# A nanobody against the acyl carrier protein of Corticibacter populi

The starting design is a nanobody whose CDR loops sit on a largely helical face of the acyl carrier protein from *Corticibacter populi*.

Target: MTHEQQIRLIAAETMGVPVSEVSDDTQITDWRHMTIINDETCIALQINISASDAAQCRTVGDYIALVRGKR

Starting design: DVQLVESGGGSVQAGGSLRLSCAASGRTSSIRIMAWFRQAPGKEREFVVAITRIVGAASYADSVKGRFTISVDNAKDTVYLQMNSLKPEDTAVYYCAARDPFRGNPGEYDYWGLGTQVTVSS

Predicted structure:
Amino acid sequence: MTHEQQIRLIAAETMGVPVSEVSDDTQITDWRHMTIINDETCIALQINISASDAAQCRTVGDYIALVRGKR
Amino acid sequence: DVQLVESGGGSVQAGGSLRLSCAASGRTSSIRIMAWFRQAPGKEREFVVAITRIVGAASYADSVKGRFTISVDNAKDTVYLQMNSLKPEDTAVYYCAARDPFRGNPGEYDYWGLGTQVTVSS
Repeated sequence: MTHEQQIRLIAAETMGVPVSEVSDDTQITDWRHMTIINDETCIALQINISASDAAQCRTVGDYIALVRGKR
Repeated sequence: DVQLVESGGGSVQAGGSLRLSCAASGRTSSIRIMAWFRQAPGKEREFVVAITRIVGAASYADSVKGRFTISVDNAKDTVYLQMNSLKPEDTAVYYCAARDPFRGNPGEYDYWGLGTQVTVSS
């Protein structure tokens, strides 16, 4: 399972939707969902992303890009 | 509403192995993360390992990496900690912890077991 696949699964389970319905455009509108997604992603991938950085993301795609460190 | 019961602690010589178990019962379907912490006499409780139940991935403290392995049996709501190449410095009470991120504060563990003693003699 890729990092992207893990993030999408964590996001789907947090938002209560099937993972097949999660795309890069899927919005994360509840700040508590974003916090949970970031916390679990950091454990799963053994990385550190601050809550303030995660809070800048609006979509699942934004968050995946943050995790990848797009430069 | 969630109980955690540790088992498998005991005494071994340095270089030995032990396997700890933590069985969760009650409202376990919302538990997303399970972890082990330990506390040696006179020291603060420290993180050992956590596992995400959704993806089955784990994050280990550097001091145990390569020697300890966590696994989860989601059908039994049980996590296991295989501890190999044990050192006297691993001597501690080992606590199981669990997190429901929707009930508690994010990043905090809401449920704790009473602990199981591990003693490693030289």

Numbering is sequential along each chain. In CDR1, binder R32 and I33 meet the target's E40. CDR2 covers the target's Q6, L9, I10, E13, I43 and A44, while CDR3 reaches its T14, T35, I36 and D39.

All structures and binding effects here are computed, and none has been tested experimentally. Each step mutates the best binder so far, called the parent.

## 1. R32H

Binder R32, in CDR1, forms a salt bridge with the target's E40 and hydrogen-bonds to its T14. R32H is predicted to be strongly unfavorable. Histidine touches only target I36, and the pose shifts. Shorter and mostly neutral, it is probably a poor partner for the glutamate.

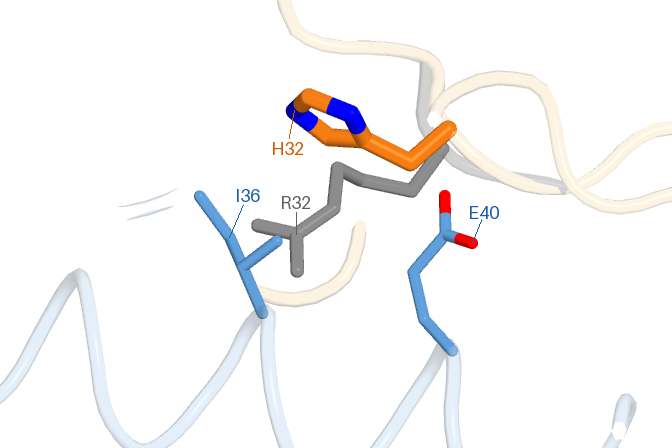
R32H near target I36 and E40, with the old binder laid onto the new pose, the old side chain gray, the new one orange and target residues blue. Only one of the repeated predictions is pictured each time, with dashes for its possible hydrogen bonds; some don't hold up in repeat predictions, and the text doesn't count them.

## 2. A57F

Binder A57, in CDR2, touches only the target's A44. In this binder, A57F boosts predicted binding and becomes the parent. The ring reaches target M1, Q6, L9, I10 and A44, probably covering a greasy patch that alanine leaves open. The pose also shifts, and binder R32 trades its hydrogen bond to target T14 for a salt bridge with E13.

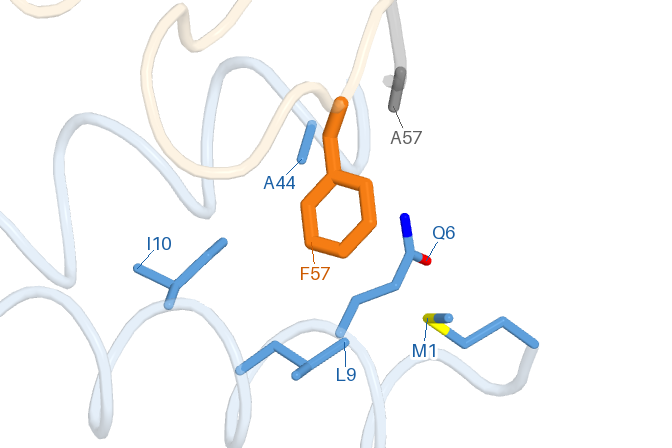
A57F with target M1, Q6, L9, I10 and A44.

## 3. R32G

Binder R32 now pairs with the target's E13 and E40 and leans on its I36. Bearing R32G, the binder is expected to bind much less strongly. Glycine hardly reaches target E40, and new hydrogen bonds from CDR2 do not compensate. As with histidine, the likely cost is losing a long, positive side chain beside acidic residues.

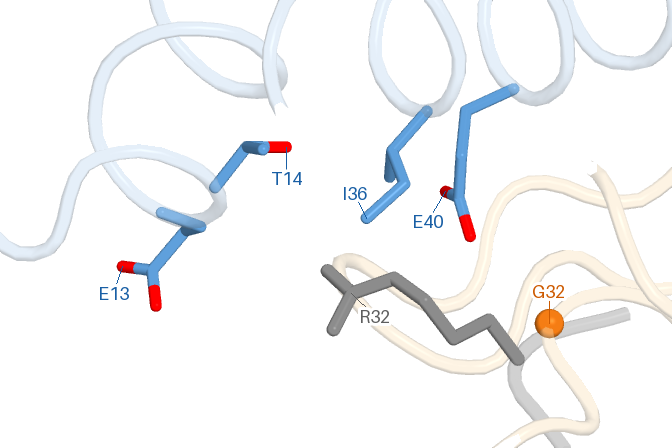
R32G with target E13, T14, I36 and E40.

## 4. F102D

Binder F102, in CDR3, rests against the target's W31, R32, T35 and I36. With F102D included, the binder is predicted to underperform the parent. Aspartate only grazes the target's R32 and forms no salt bridge, so it seems to surrender nonpolar contact for little return.

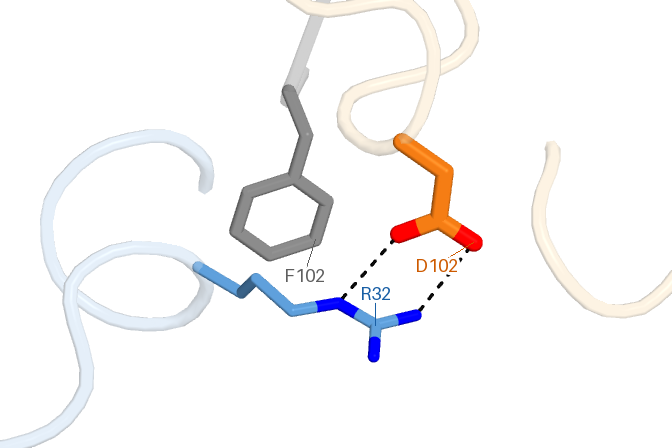
F102D near target R32, with the old binder laid onto the new pose.

## 5. F102W

Here tryptophan replaces the same phenylalanine, against target W31, R32, T35 and I36. The modelled effect is unfavorable. Tryptophan keeps those partners, although binder P101 loses touch with target D39. The larger ring may disturb the loop, but the contacts do not settle it.

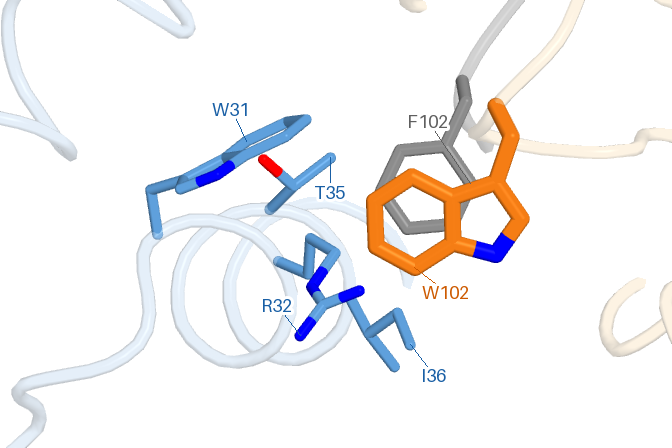
F102W with target W31, R32, T35 and I36.

## 6. F57Y

Binder F57 lies on the target's M1, Q6, L9, I10 and A44. F57Y sharply reduces predicted binding. Tyrosine touches the same residues, so the contacts alone give no explanation. Its hydroxyl may be costly to bury without a hydrogen-bond partner.

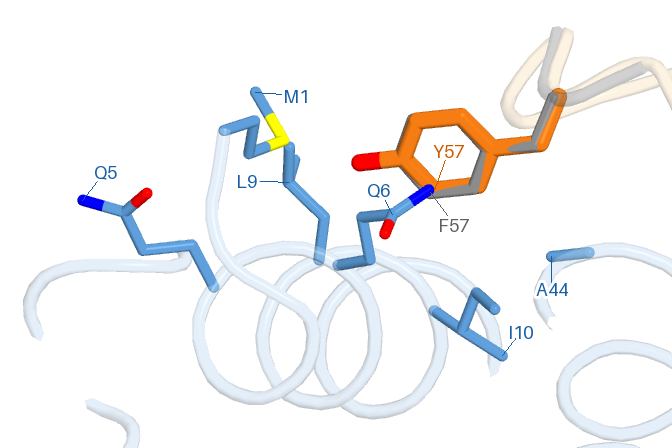
F57Y with target M1, Q5, Q6, L9, I10 and A44.

## 7. T52V

Binder T52, in CDR2, contacts the target's E40 and I43. With T52V, the binder is expected to bind about as strongly, and the parent stays. The similarly shaped valine keeps both partners, suggesting that the hydroxyl is dispensable. Binder R32 loses its salt bridge to target E13 at no evident net cost.

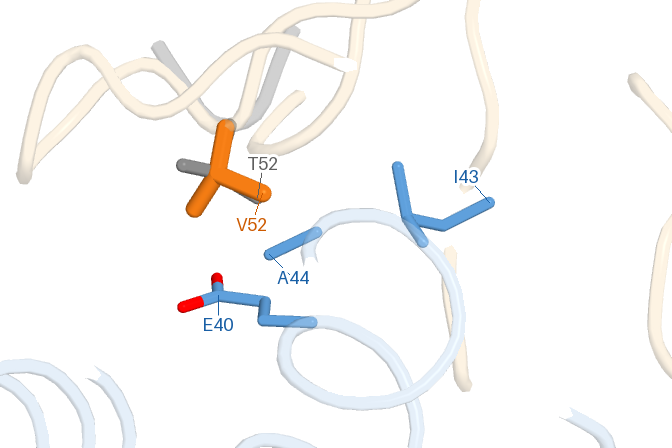
T52V with target E40, I43 and A44.

## 8. F57L

Leucine now replaces the binder's ring on target M1, Q6, L9, I10 and A44. The F57L design is predicted to track the parent closely and is not kept. Leucine gives up target M1 and L9 but holds Q6, I10 and A44. Nonpolar bulk there seems to matter more than aromaticity.

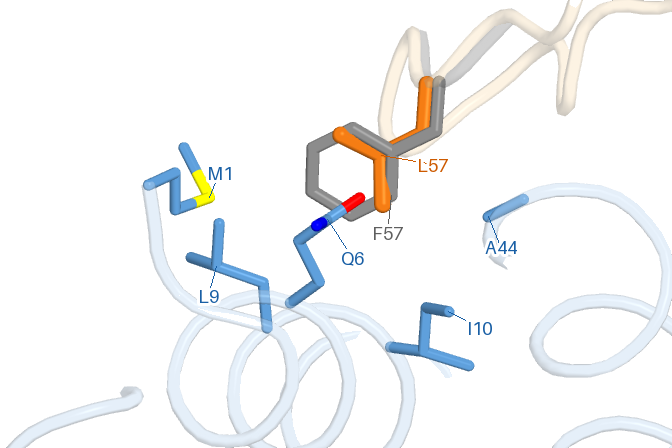
F57L with target M1, Q6, L9, I10 and A44.

## 9. I54Y

Binder I54, in CDR2, touches the target's E13. I54Y is computed to be favorable and joins A57F in the parent. Tyrosine still contacts only that glutamate, so no new partner explains the gain. Perhaps its broad ring and polar tip suit this charged surface better.

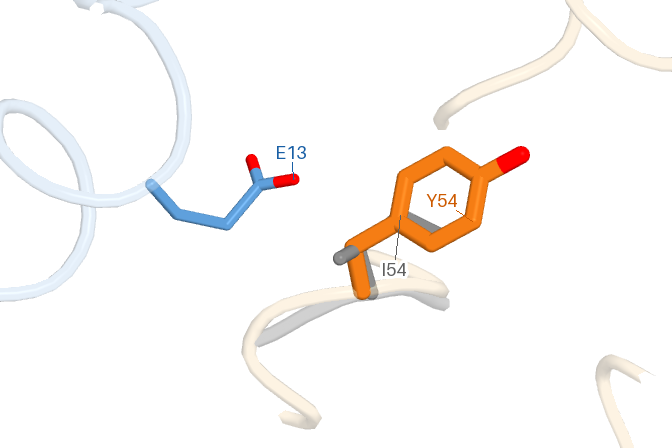
I54Y with target E13.

## 10. F57R

Binder F57 still covers the target's M1, Q6, L9, I10 and A44. F57R greatly weakens modelled binding. Arginine touches target M1 and hydrogen-bonds to Q6, but abandons L9, I10 and A44. A hydrogen bond is apparently poor payment for uncovering that nonpolar patch.

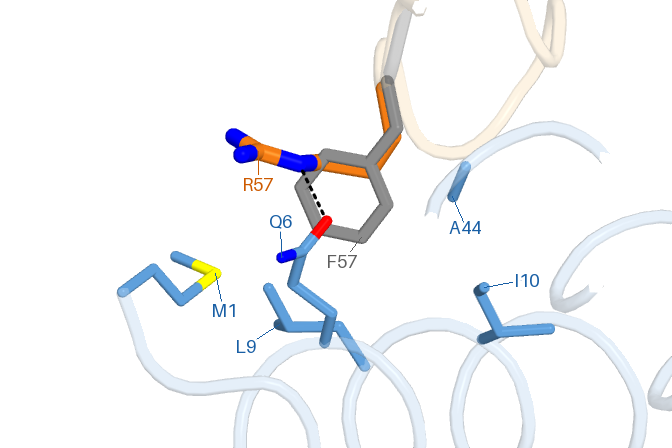
F57R with target M1, Q6, L9, I10 and A44.

## 11. S59L

Binder S59, in CDR2, hydrogen-bonds to the backbone of target I43 and touches Q46. Carrying S59L, the binder is expected to bind less strongly. Leucine still meets target Q46, but its side chain cannot make the hydrogen bond, which probably accounts for the loss.

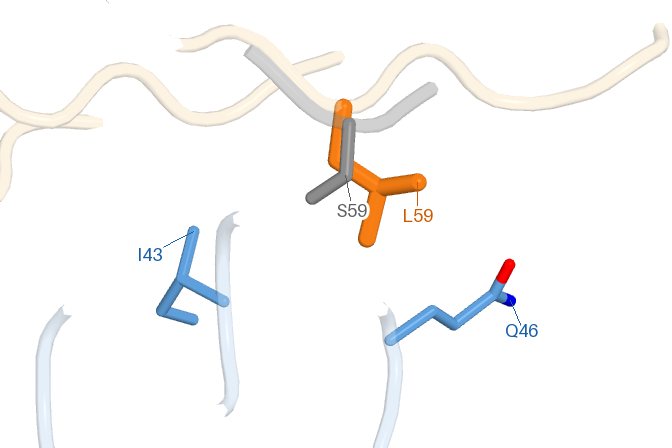
S59L with target I43 and Q46.

## 12. I33P

Binder I33, in CDR1, lies along the target's D39, E40 and I43. With I33P, the design is predicted to fall far behind the parent. Proline retains only target I43. Besides covering less of the helix, it may constrain the backbone next to the binder's R32.

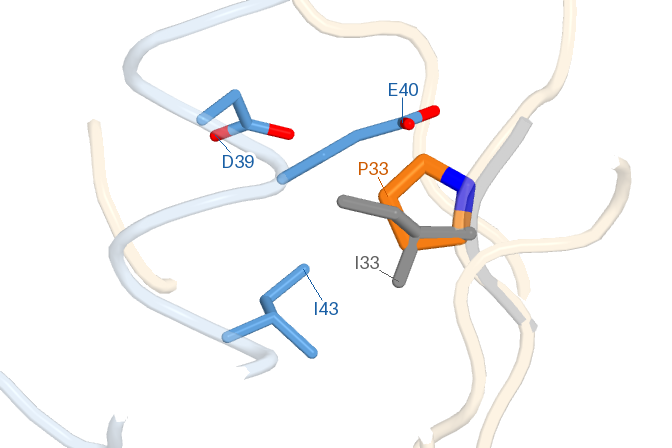
I33P with target D39, E40 and I43.

## 13. P101T

Binder P101, in CDR3, touches the target's D39. P101T has essentially no predicted effect and is not carried forward. Threonine adds contacts with target T35 and I36 and a hydrogen bond to D39. That bond may merely replace one to water.

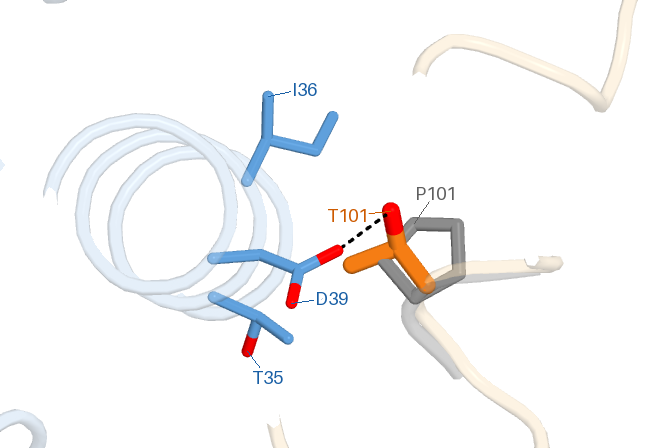
P101T with target T35, I36 and D39.

## 14. P101A

This time alanine replaces the binder's proline beside target D39. P101A leaves modelled binding about the same, so proline stays. Alanine keeps the contact, and together with the threonine result this suggests that the proline ring is unnecessary.

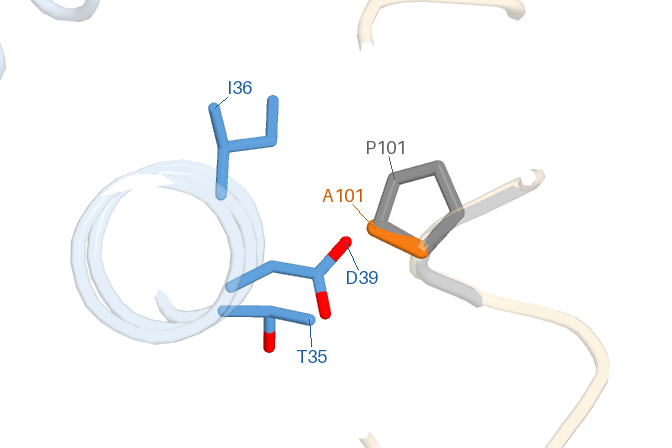
P101A with target T35, I36 and D39.

## 15. F102M

Binder F102 still sits on the target's W31, R32, T35 and I36. With F102M, the binder is expected to bind with similar strength, and the parent stands. Methionine keeps all but target I36, while binder I33 loses target D39. Given aspartate and tryptophan, the site seems to prefer a moderately sized hydrophobic group.

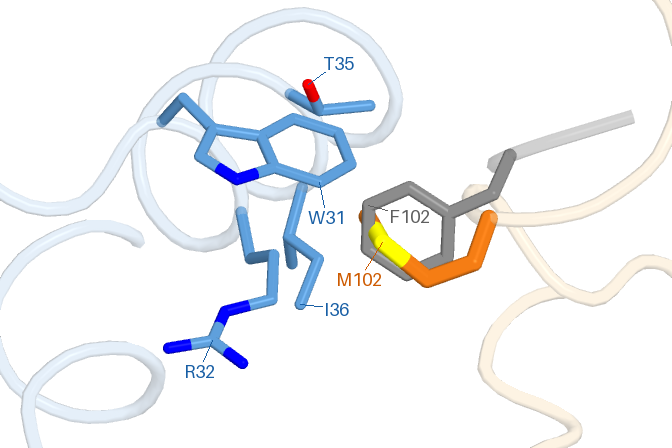
F102M with target W31, R32, T35 and I36.

## 16. T52Y

In the current parent, binder T52 touches only the target's E40. The T52Y design is predicted to trail the parent badly. Yet tyrosine reaches target I10, E40 and A44 and hydrogen-bonds to the backbone of the latter two. Binder I33 loses target D39, and binder S59 loses target Q46. Since valine is tolerated, crowding is a plausible cause.

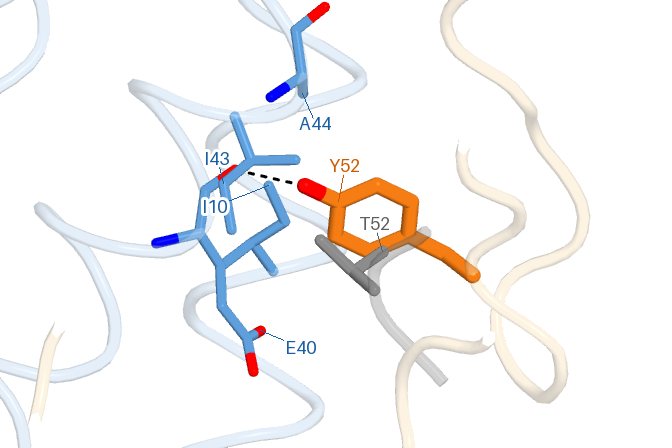
T52Y with target I10, E40, I43 and A44.

## 17. F57A

This mutation restores the starting alanine in place of the ring on target M1, Q6, L9, I10 and A44. Its computed effect is unfavorable. Alanine only brushes target Q6 and A44, suggesting that the patch still needs filling with binder Y54 present.

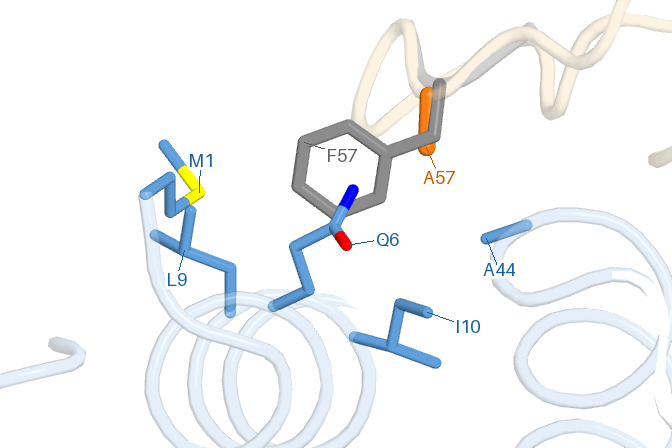
F57A with target M1, Q6, L9, I10 and A44.

## 18. R99N

Binder R99, in CDR3, forms a salt bridge with the target's D39. R99N reduces predicted binding. The shorter, neutral asparagine scarcely reaches that aspartate, and binder P101 loses it too. The missing charge pair is the likely reason.

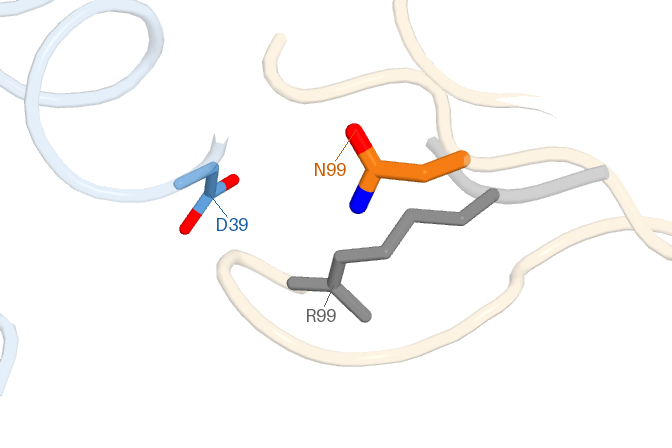
R99N with target D39.

## The final design

The best design carries A57F and I54Y and is predicted to bind far better than the start, with a confidently modelled interface.

Final design: DVQLVESGGGSVQAGGSLRLSCAASGRTSSIRIMAWFRQAPGKEREFVVAITRYVGFASYADSVKGRFTISVDNAKDTVYLQMNSLKPEDTAVYYCAARDPFRGNPGEYDYWGLGTQVTVSS

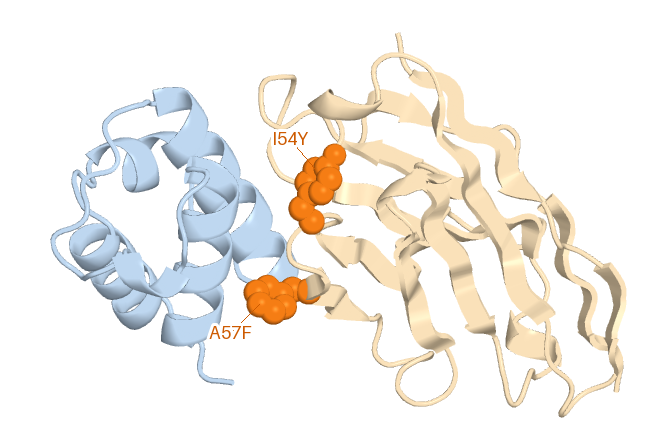
The whole final complex, target pale blue and binder pale orange, with side chains that differ from the start as orange spheres.

## What this target wants

The predictions favor nonpolar cover beside charge pairing. Binder position 57 needs phenylalanine or leucine over the target's Q6, I10 and A44. Position 102 does best with phenylalanine or methionine near the target's W31, R32 and T35. Arginines at binder 32 and 99 suit the target's E40 and D39, respectively.

Around these, the models prefer isoleucine at binder 33, tyrosine at 54 against target E13, and serine at 59 for the backbone of target I43. Position 52 favors a small side chain, threonine or valine, while 101 accepts proline, threonine or alanine.

The predictions argue against alanine, tyrosine or arginine at 57, aspartate or tryptophan at 102, tyrosine at 52, proline at 33, leucine at 59, and giving up either arginine. Extra contacts or hydrogen bonds alone are no guide to better modelled binding.